Q: The target is a C-type lectin domain-containing protein from Cloeon dipterum.

Target sequence: MQKFCLIFACVLAYGNAESTTNKPNQQPALNGTNCHNHDVLTLTTLANGKKYVFVSWGKANWESAKALCEKSNMTLALPKTQEELTLLHEMAKEKIPYPSSGWWVLASDVGQKAGDFRWGDGQALPRDSALWDKEYDQPDMFGRGEAACVYFYTRVSARLKDNLCSITLNFVCEPRPGCP

Starting nanobody, numbered sequentially along the chain: QVQLVESGGGLVQAGDSLRLSCAASGRTDLLRAMAWFRQAPGKEREFVAAISLSRGSTYYADSVRGRFTISKDNAKNTVNLRMNSLKSEDTAIYYCAAGELLRYHRRSQSDYYDYWGQGTQVTVSS

Structure prediction before any mutation:
């Protein structure tokens, strides 16, 4: 455990170094200064030009992973296209070549009818979306008395799967909308 | 990363009932299916029964349908096989298997299961 970089501490320090609390204003990404890049966060730039943090050193349940990204002025990733999902899947495999690993993204049925999945920005993730791993009947964990949350799994094709939001997985953060 | 431990095997007489249990431990939250296979001396391993851990649906080989029941204990990753009306041809080593991927029309194929127990002997005498 002490060999883990205190990545969440680094992430929290990085996220907290940017101060929106000195100004009584809304999210100032529109001002262009509340977005934060930090060398201590191991930012990974992918072929789409976007930067991500692949949190491979600590697993969290979905709610905690979401909150940790947010404390660093990021969000869990929203790979709404096959192209972006493939980029994330390939890089996750590079970060943890073995064993296969699951990685949370910002989609769930929290607060919705069971199986009515949505991205964290409110956009629907339909049950018939090609992003689901249909070869293995995904999604298949909704409707079990708990909310289901969405992830990708490096053992299979770059497609989405669901599980109970309470299990712990690795996760990917991306910058908030409007941040470079 | 998953270990499977079978229990409940033994020697019984034809017509008797027997209950096998399989306990899964380790990284079980990614499992989607558990199954029983069996192997008689000199024969290939054959499918007996499977259960979907996500949907609860059950599947049986024709040779055991109506006599055997596969069930899952609650929220535990323990699967049971209740075997009724046992016959001498049910004599075999019974293996528990588990997989992370649920596959259509492939539940009876042993190469689709990732984890295997060491097996428990069931012997049915006349």

A: All structures and binding effects here are computed predictions rather than measurements.

Q: Round 1 makes two changes in the binder's CDR3, p.Leu101Trp and p.Tyr104Phe. Leu101 packs against the target's Tyr136, Arg155 and Val156, while Tyr104 only grazes its Asp137. What happens?

A: The pair comes out far behind in the prediction, with no reliable binding pose. Tryptophan may be too bulky for the space leucine fills, but the two changes cannot be separated.

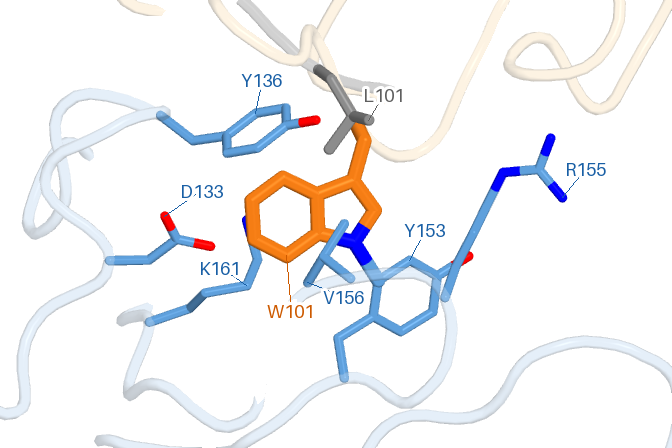
The p.Leu101Trp change, old side chain gray and new orange, with target residues including Tyr136, Arg155 and Val156 in blue. Each close-up shows one of several predicted models, with close polar atoms joined by dashes; a bond that most other predictions lack is treated as absent in the text.

Q: Round 2 pairs p.Leu101Ile with p.Ser54Glu in CDR2, where Ser54 makes a backbone hydrogen bond to the target's Arg144. How does that fare?

A: It is predicted to impair binding severely, and the placement of the binder becomes uncertain. Isoleucine branches closer to the backbone than leucine, and glutamate adds length and charge, so either could disturb the fit.

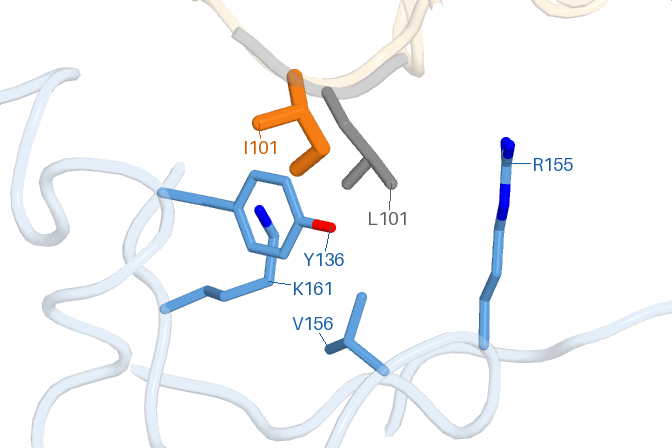
The p.Leu101Ile change, laid onto the earlier design's pose, beside target Tyr136, Arg155 and Val156.

Q: What about p.Leu101Gln alone in round 3?

A: This falls far behind in the prediction, again without a dependable pose, and here position 101 is solely responsible. The target's Tyr136, Val156 and the hydrocarbon stem of Arg155 probably suit a nonpolar partner, and perhaps leucine's particular shape.

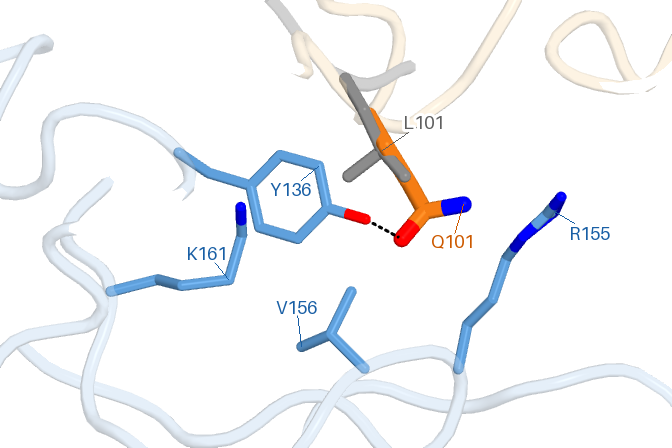
The p.Leu101Gln change with target Tyr136, Arg155, Val156 and Lys161.

Q: Round 4 combines p.Tyr104Asp and p.Asp114Thr in CDR3. Asp114 forms a salt bridge with the target's Arg155. What is the result?

A: A large predicted loss of binding, with no trustworthy pose. Threonine cannot supply the bridge's negative charge, and the new aspartate might be repelled by the target's Asp137. Either could contribute.

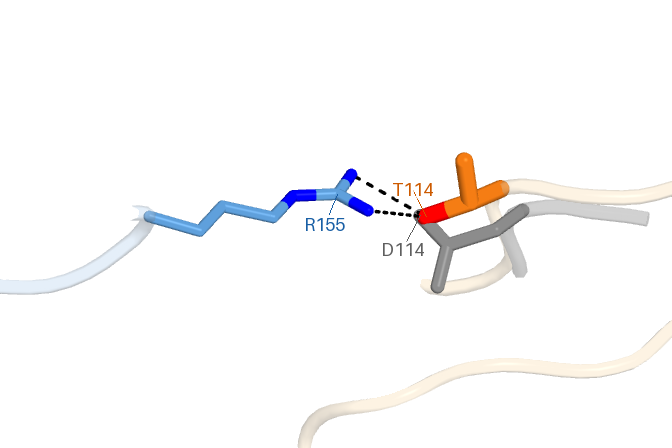
The p.Asp114Thr change near target Arg155.

Q: Round 5 replaces the same bridging aspartate by itself, with p.Asp114Tyr. Where does that land?

A: Far behind in the prediction, and the binder finds no convincing placement. The likely cause is that a large neutral ring cannot stand in for a carboxylate against the target's Arg155.

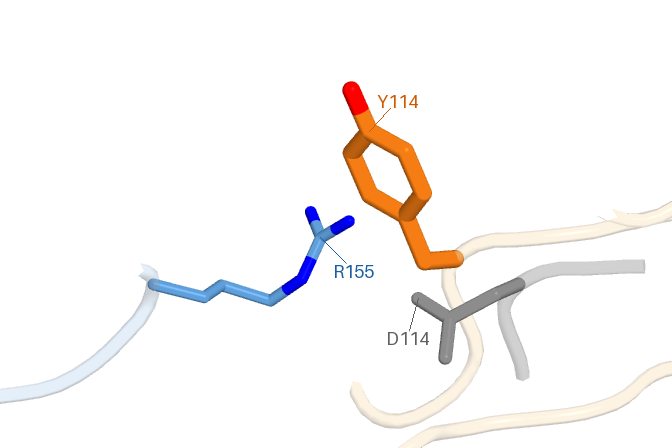
The p.Asp114Tyr change near target Arg155.

Q: Round 6 brings p.Leu101Phe and, in CDR1, p.Asp29Phe. Asp29 rests against the target's Ile167 and makes a backbone hydrogen bond to its Asn163. How do two rings do?

A: They are predicted to impair binding greatly, leaving the pose unresolved. Crowding at either site is plausible. Every variant so far that replaces the binder's Leu101 has lost heavily, and the starting sequence remains the working design.

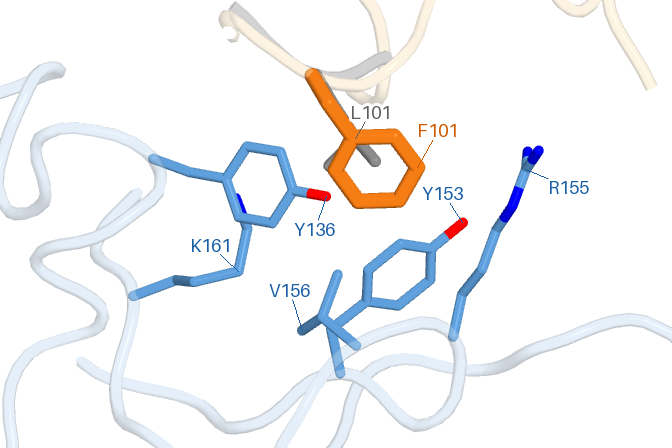
The p.Leu101Phe change among target Tyr136, Tyr153, Arg155 and Val156.

Q: Round 7 is p.Tyr104Arg, at the tyrosine that skims the target's Asp137. What follows?

A: It comes out ahead in the prediction and becomes the working design. Arg104 itself holds no lasting contact with the target. Elsewhere, the binder's Arg27 gains hydrogen bonds to the target's Tyr153 and Ser100 backbone, and the binder's Arg55 packs against the target's Asp140. A positive charge may suit this acidic stretch of the target, or the loops may settle differently, but the contacts give no direct explanation.

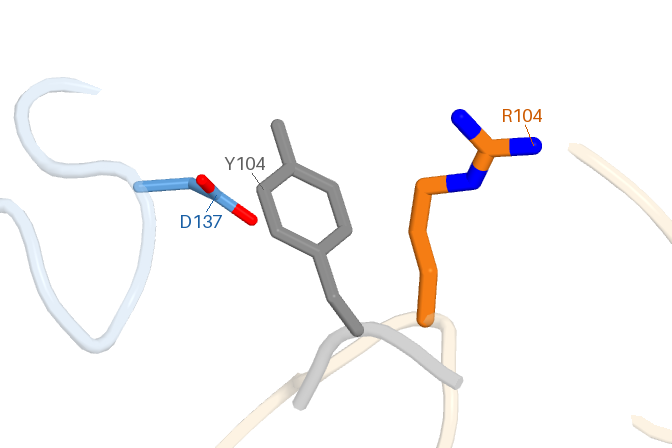
The p.Tyr104Arg change with target Asp137.

Q: Round 8 adds p.Ser54Ile and p.Leu102Phe. Ser54 now lies against the target's Asp140 as well as bonding to Arg144, and Leu102 in CDR3 brushes the target's Tyr136 and Asp137. What is the effect?

A: Predicted binding is badly impaired, and no reliable pose emerges. A bulkier, nonpolar residue at 54 may sit poorly beside the charged Asp140, though the phenylalanine could equally be responsible.

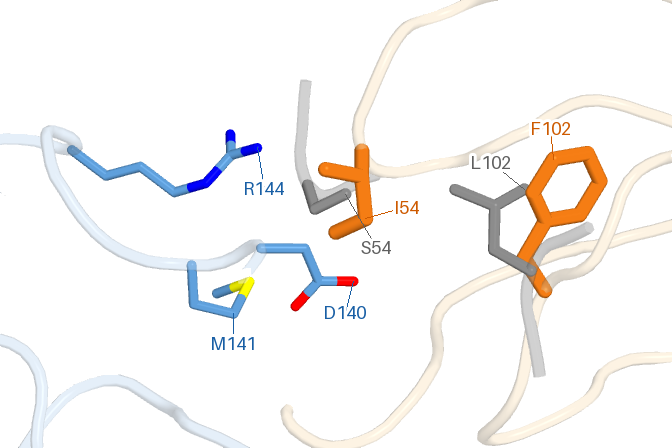
The p.Ser54Ile and p.Leu102Phe changes, with target Asp140, Met141 and Arg144.

Q: Round 9 makes p.Asp29Glu and p.Leu30Phe in CDR1. Asp29 still meets the target's Asn163 and Ile167, and Leu30 packs against its Tyr151 and Tyr153. How does this compare?

A: The pair is predicted to improve binding, and both changes join Arg104 in the working design. Glu29 keeps the contacts aspartate had. Phe30 retains both tyrosines and also reaches the target's Gly102 and Leu169. A broader ring probably covers this largely nonpolar patch more fully, but neither change is tested alone, so the credit belongs to the pair.

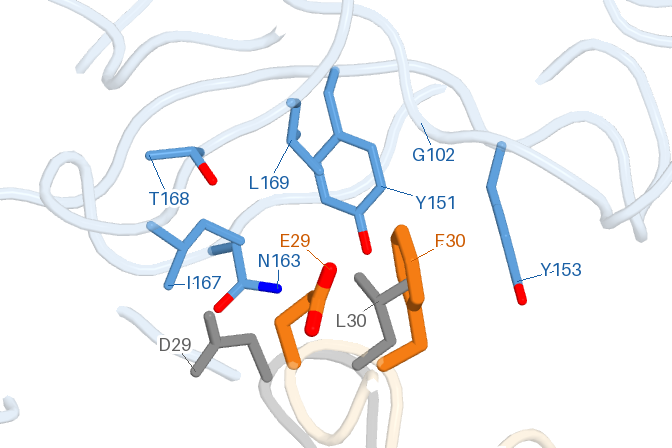
The p.Leu30Phe and p.Asp29Glu changes, with target residues including Tyr151, Tyr153, Ile167 and Leu169.

Q: Round 10 tries p.Leu102Ser and p.His105Lys in CDR3. Leu102 just reaches the target's Tyr136, and His105 has no stable partner on the target. What happens?

A: The variant comes out level in the prediction and is not kept. Ser102 grazes the target's Tyr136, Asp137 and Asp140, while Lys105 stays unengaged. The binder's Arg32 gains a hydrogen bond to the target's Tyr151, without evident benefit.

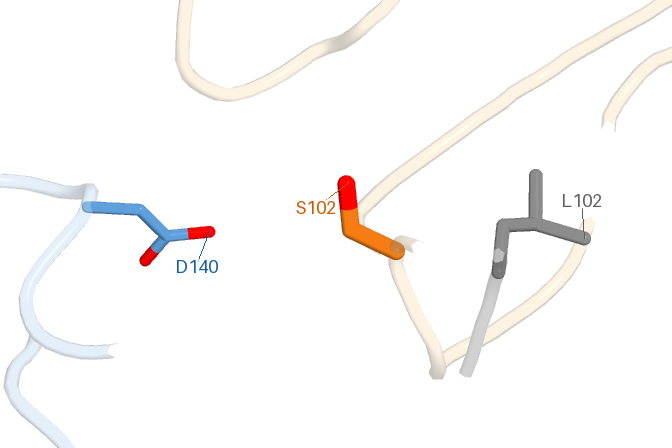
The p.Leu102Ser change with target Asp140.

Q: In round 11, p.Leu102Ser comes with p.Arg107Tyr, at a CDR3 position lacking regular target contact. And the outcome?

A: Predicted binding is about the same, so the working design stands. Ser102 lightly touches the target's Glu135, Tyr136, Asp137 and Asp140, and Tyr107 finds no partner. Such fleeting contacts seem to add little.

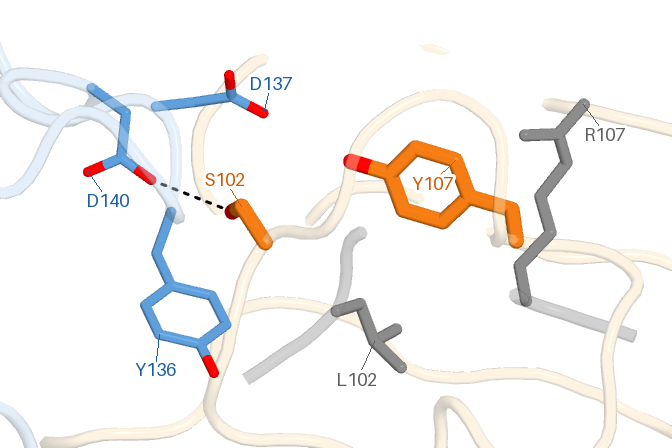
The p.Leu102Ser and p.Arg107Tyr changes, with target Tyr136, Asp137 and Asp140.

Q: Round 12 is p.Ser110Pro, at a CDR3 serine that does not engage the target. Does it matter?

A: The prediction shows no real difference, and the change is dropped. Pro110 also stays off the target. Proline restricts the backbone, but this part of the loop apparently accommodates it.

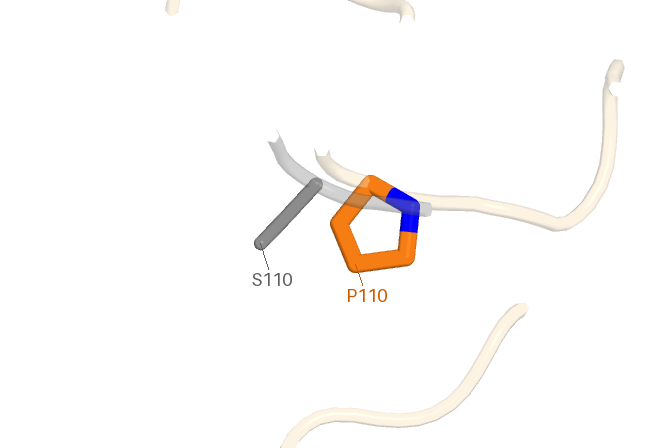
Close-up of the p.Ser110Pro change.

Q: Round 13 joins p.Leu102Ser to p.Gln109Lys. Gln109, also in CDR3, makes no consistent target contact. How does it do?

A: It ties with the working design in the prediction and is set aside. Ser102 skims the target's Tyr136 and Asp137. Lys109 forms no lasting contact, so its charge probably has nothing to pair with.

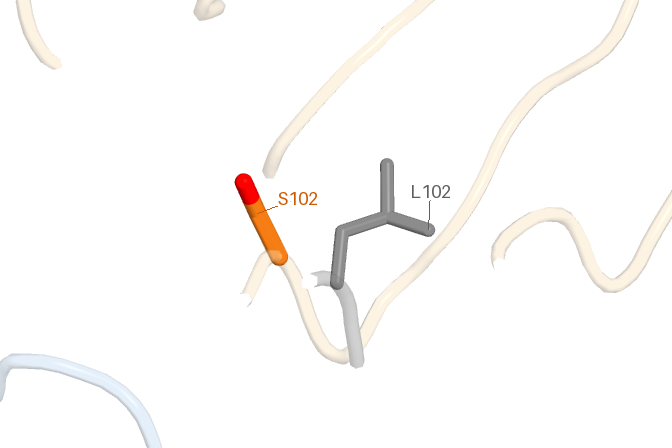
Close-up of the p.Leu102Ser change.

Q: Round 14 removes a CDR3 side chain with p.Asp111Gly. Asp111 has no steady hold on the target. What does that do?

A: Predicted binding is essentially unchanged, and the working design keeps its aspartate. Gly111 makes no firm contact either, which suggests the interface does not rely on this charge.

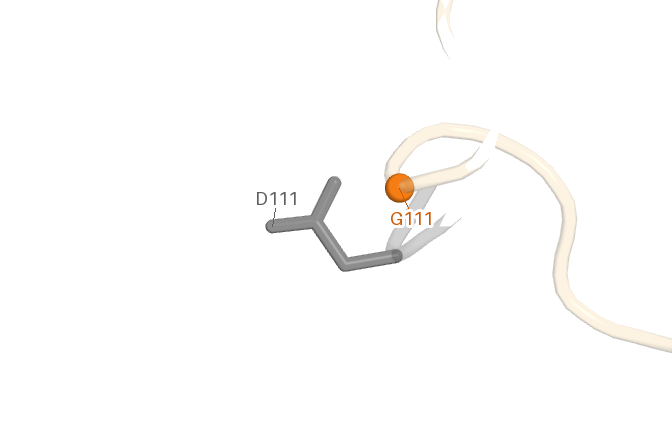
Close-up of the p.Asp111Gly change.

Q: Round 15 reverses a charge with p.Asp114Arg, where the aspartate pairs with the target's Arg155. What is predicted?

A: The variant comes out far behind. Arg114 packs against Arg155, setting two positive charges together where the salt bridge was, and the binder's Arg27 also ends up near the target's like-charged Lys59. Threonine, tyrosine and arginine at 114 all lack a negative charge, the simplest explanation for their shared losses.

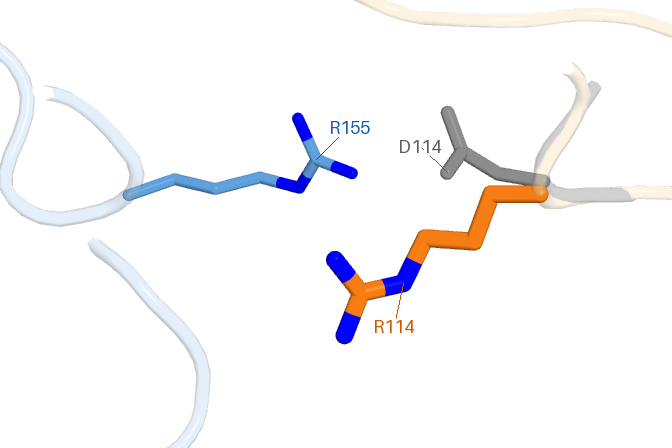
The p.Asp114Arg change beside target Arg155.

Q: Round 16 is p.Glu100Gln in CDR3. Glu100 packs against and hydrogen-bonds to the target's Tyr153, and forms a salt bridge with its Arg155. What happens with the amide?

A: It is predicted to impair binding sharply. Gln100 hydrogen-bonds to both Tyr153 and Arg155, but the salt bridge and the packing are gone, and the binder's Arg27 again sits near the target's Lys59. Because glutamine is almost the same size as glutamate, the missing charge is the likely cause.

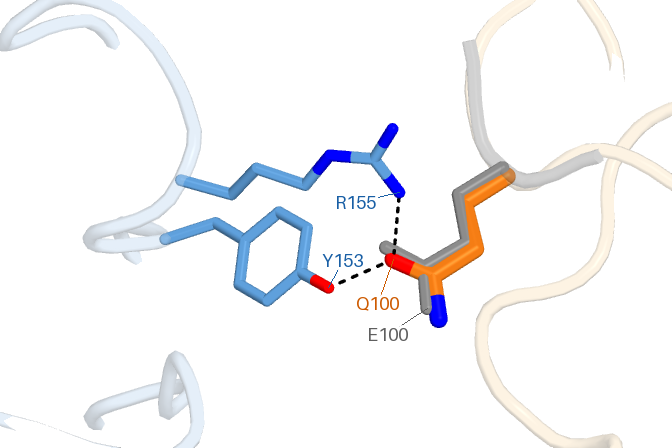
The p.Glu100Gln change with target Tyr153 and Arg155.

Q: Round 17 puts p.Leu102Ser and p.Asp111Gly together, replacing one residue that brushes the target and one that stays clear. What results?

A: They come out even in the prediction and are not carried forward. Ser102 grazes the target's Tyr136 and Asp137, and Gly111 remains free. The bond from the binder's Arg32 to the target's Tyr151 reappears, again with no apparent gain.

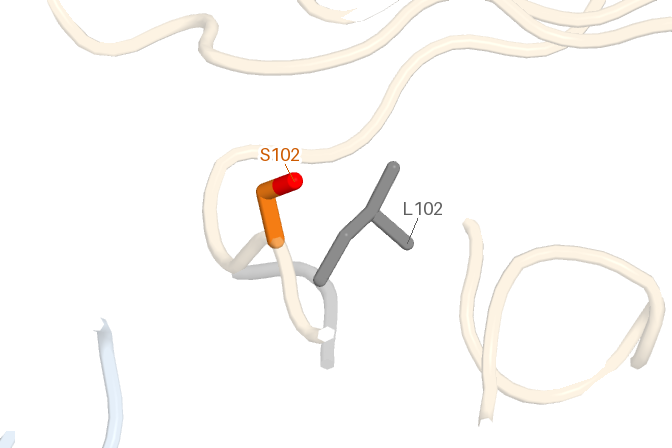
A close view of p.Leu102Ser.

Q: Round 18 takes p.Leu102Ser by itself, at the leucine that skims the target's Tyr136. How does it fare?

A: Predicted binding holds about steady, and leucine stays. Ser102 makes only glancing contact with the target's Glu135, Tyr136 and Asp137. Unlike its neighbor Leu101, the binder's Leu102 seems to contribute little packing.

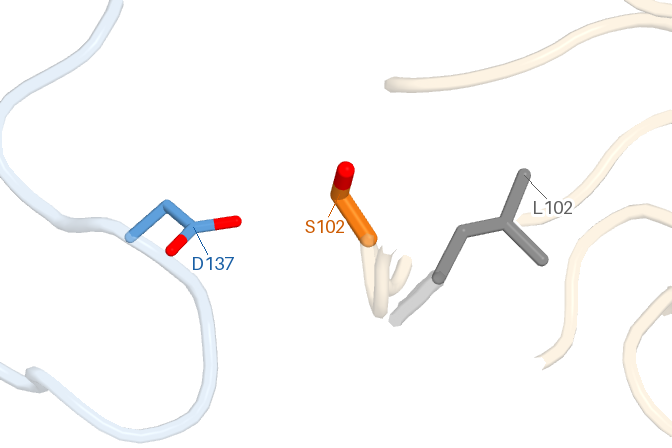
The p.Leu102Ser change with target Asp137.

Q: Which design is best overall?

A: The working design from round 9, carrying p.Asp29Glu, p.Leu30Phe and p.Tyr104Arg. It comes out far ahead of the start in the prediction, although confidence in its modelled interface is only moderate.

Final sequence: QVQLVESGGGLVQAGDSLRLSCAASGRTEFLRAMAWFRQAPGKEREFVAAISLSRGSTYYADSVRGRFTISKDNAKNTVNLRMNSLKSEDTAIYYCAAGELLRRHRRSQSDYYDYWGQGTQVTVSS

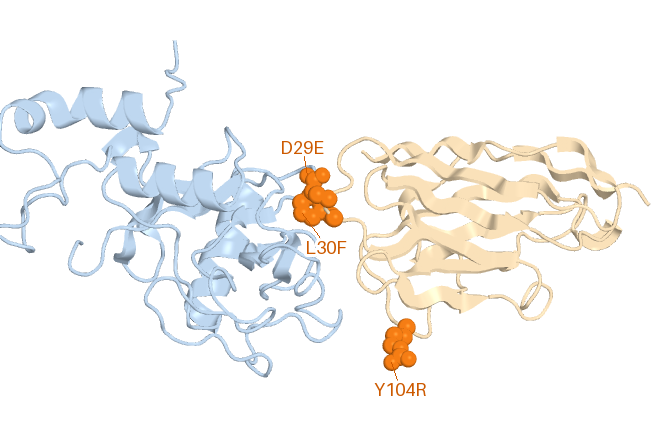
The whole final complex, target pale blue and binder pale orange, with side chains that differ from the start as orange spheres.

Q: What does this target want from a binder?

A: The predictions most clearly favor three CDR3 residues gathered around the target's Arg155. Glu100 and Asp114 supply negative charges for salt bridges, while Leu101 packs against that arginine and the target's Tyr136 and Val156.

In CDR1, they favor Phe30 on the patch formed by the target's Gly102, Tyr151, Tyr153 and Leu169, together with Glu29 beside its Asn163 and Ile167. Arginine is favored at binder position 104, though it makes no steady contact.

The modelled interface also includes salt bridges from the binder's Arg32 and Arg103 to the target's Asp140 and Glu135, respectively, and a hydrogen bond from the binder's Arg27 to the target's Ser100 backbone. None of these arginines is varied. The binder's Leu53 and Ser54 make backbone hydrogen bonds to the target's Arg144, and keeping position 54 small and polar looks prudent, though it is only changed in combination.

Serine at binder position 102 and the substitutions tried at 105, 107 and 109 to 111 make little predicted difference. What the predictions argue against is removing the negative charge at 100 or 114, placing a positive one opposite the target's Arg155, or replacing Leu101.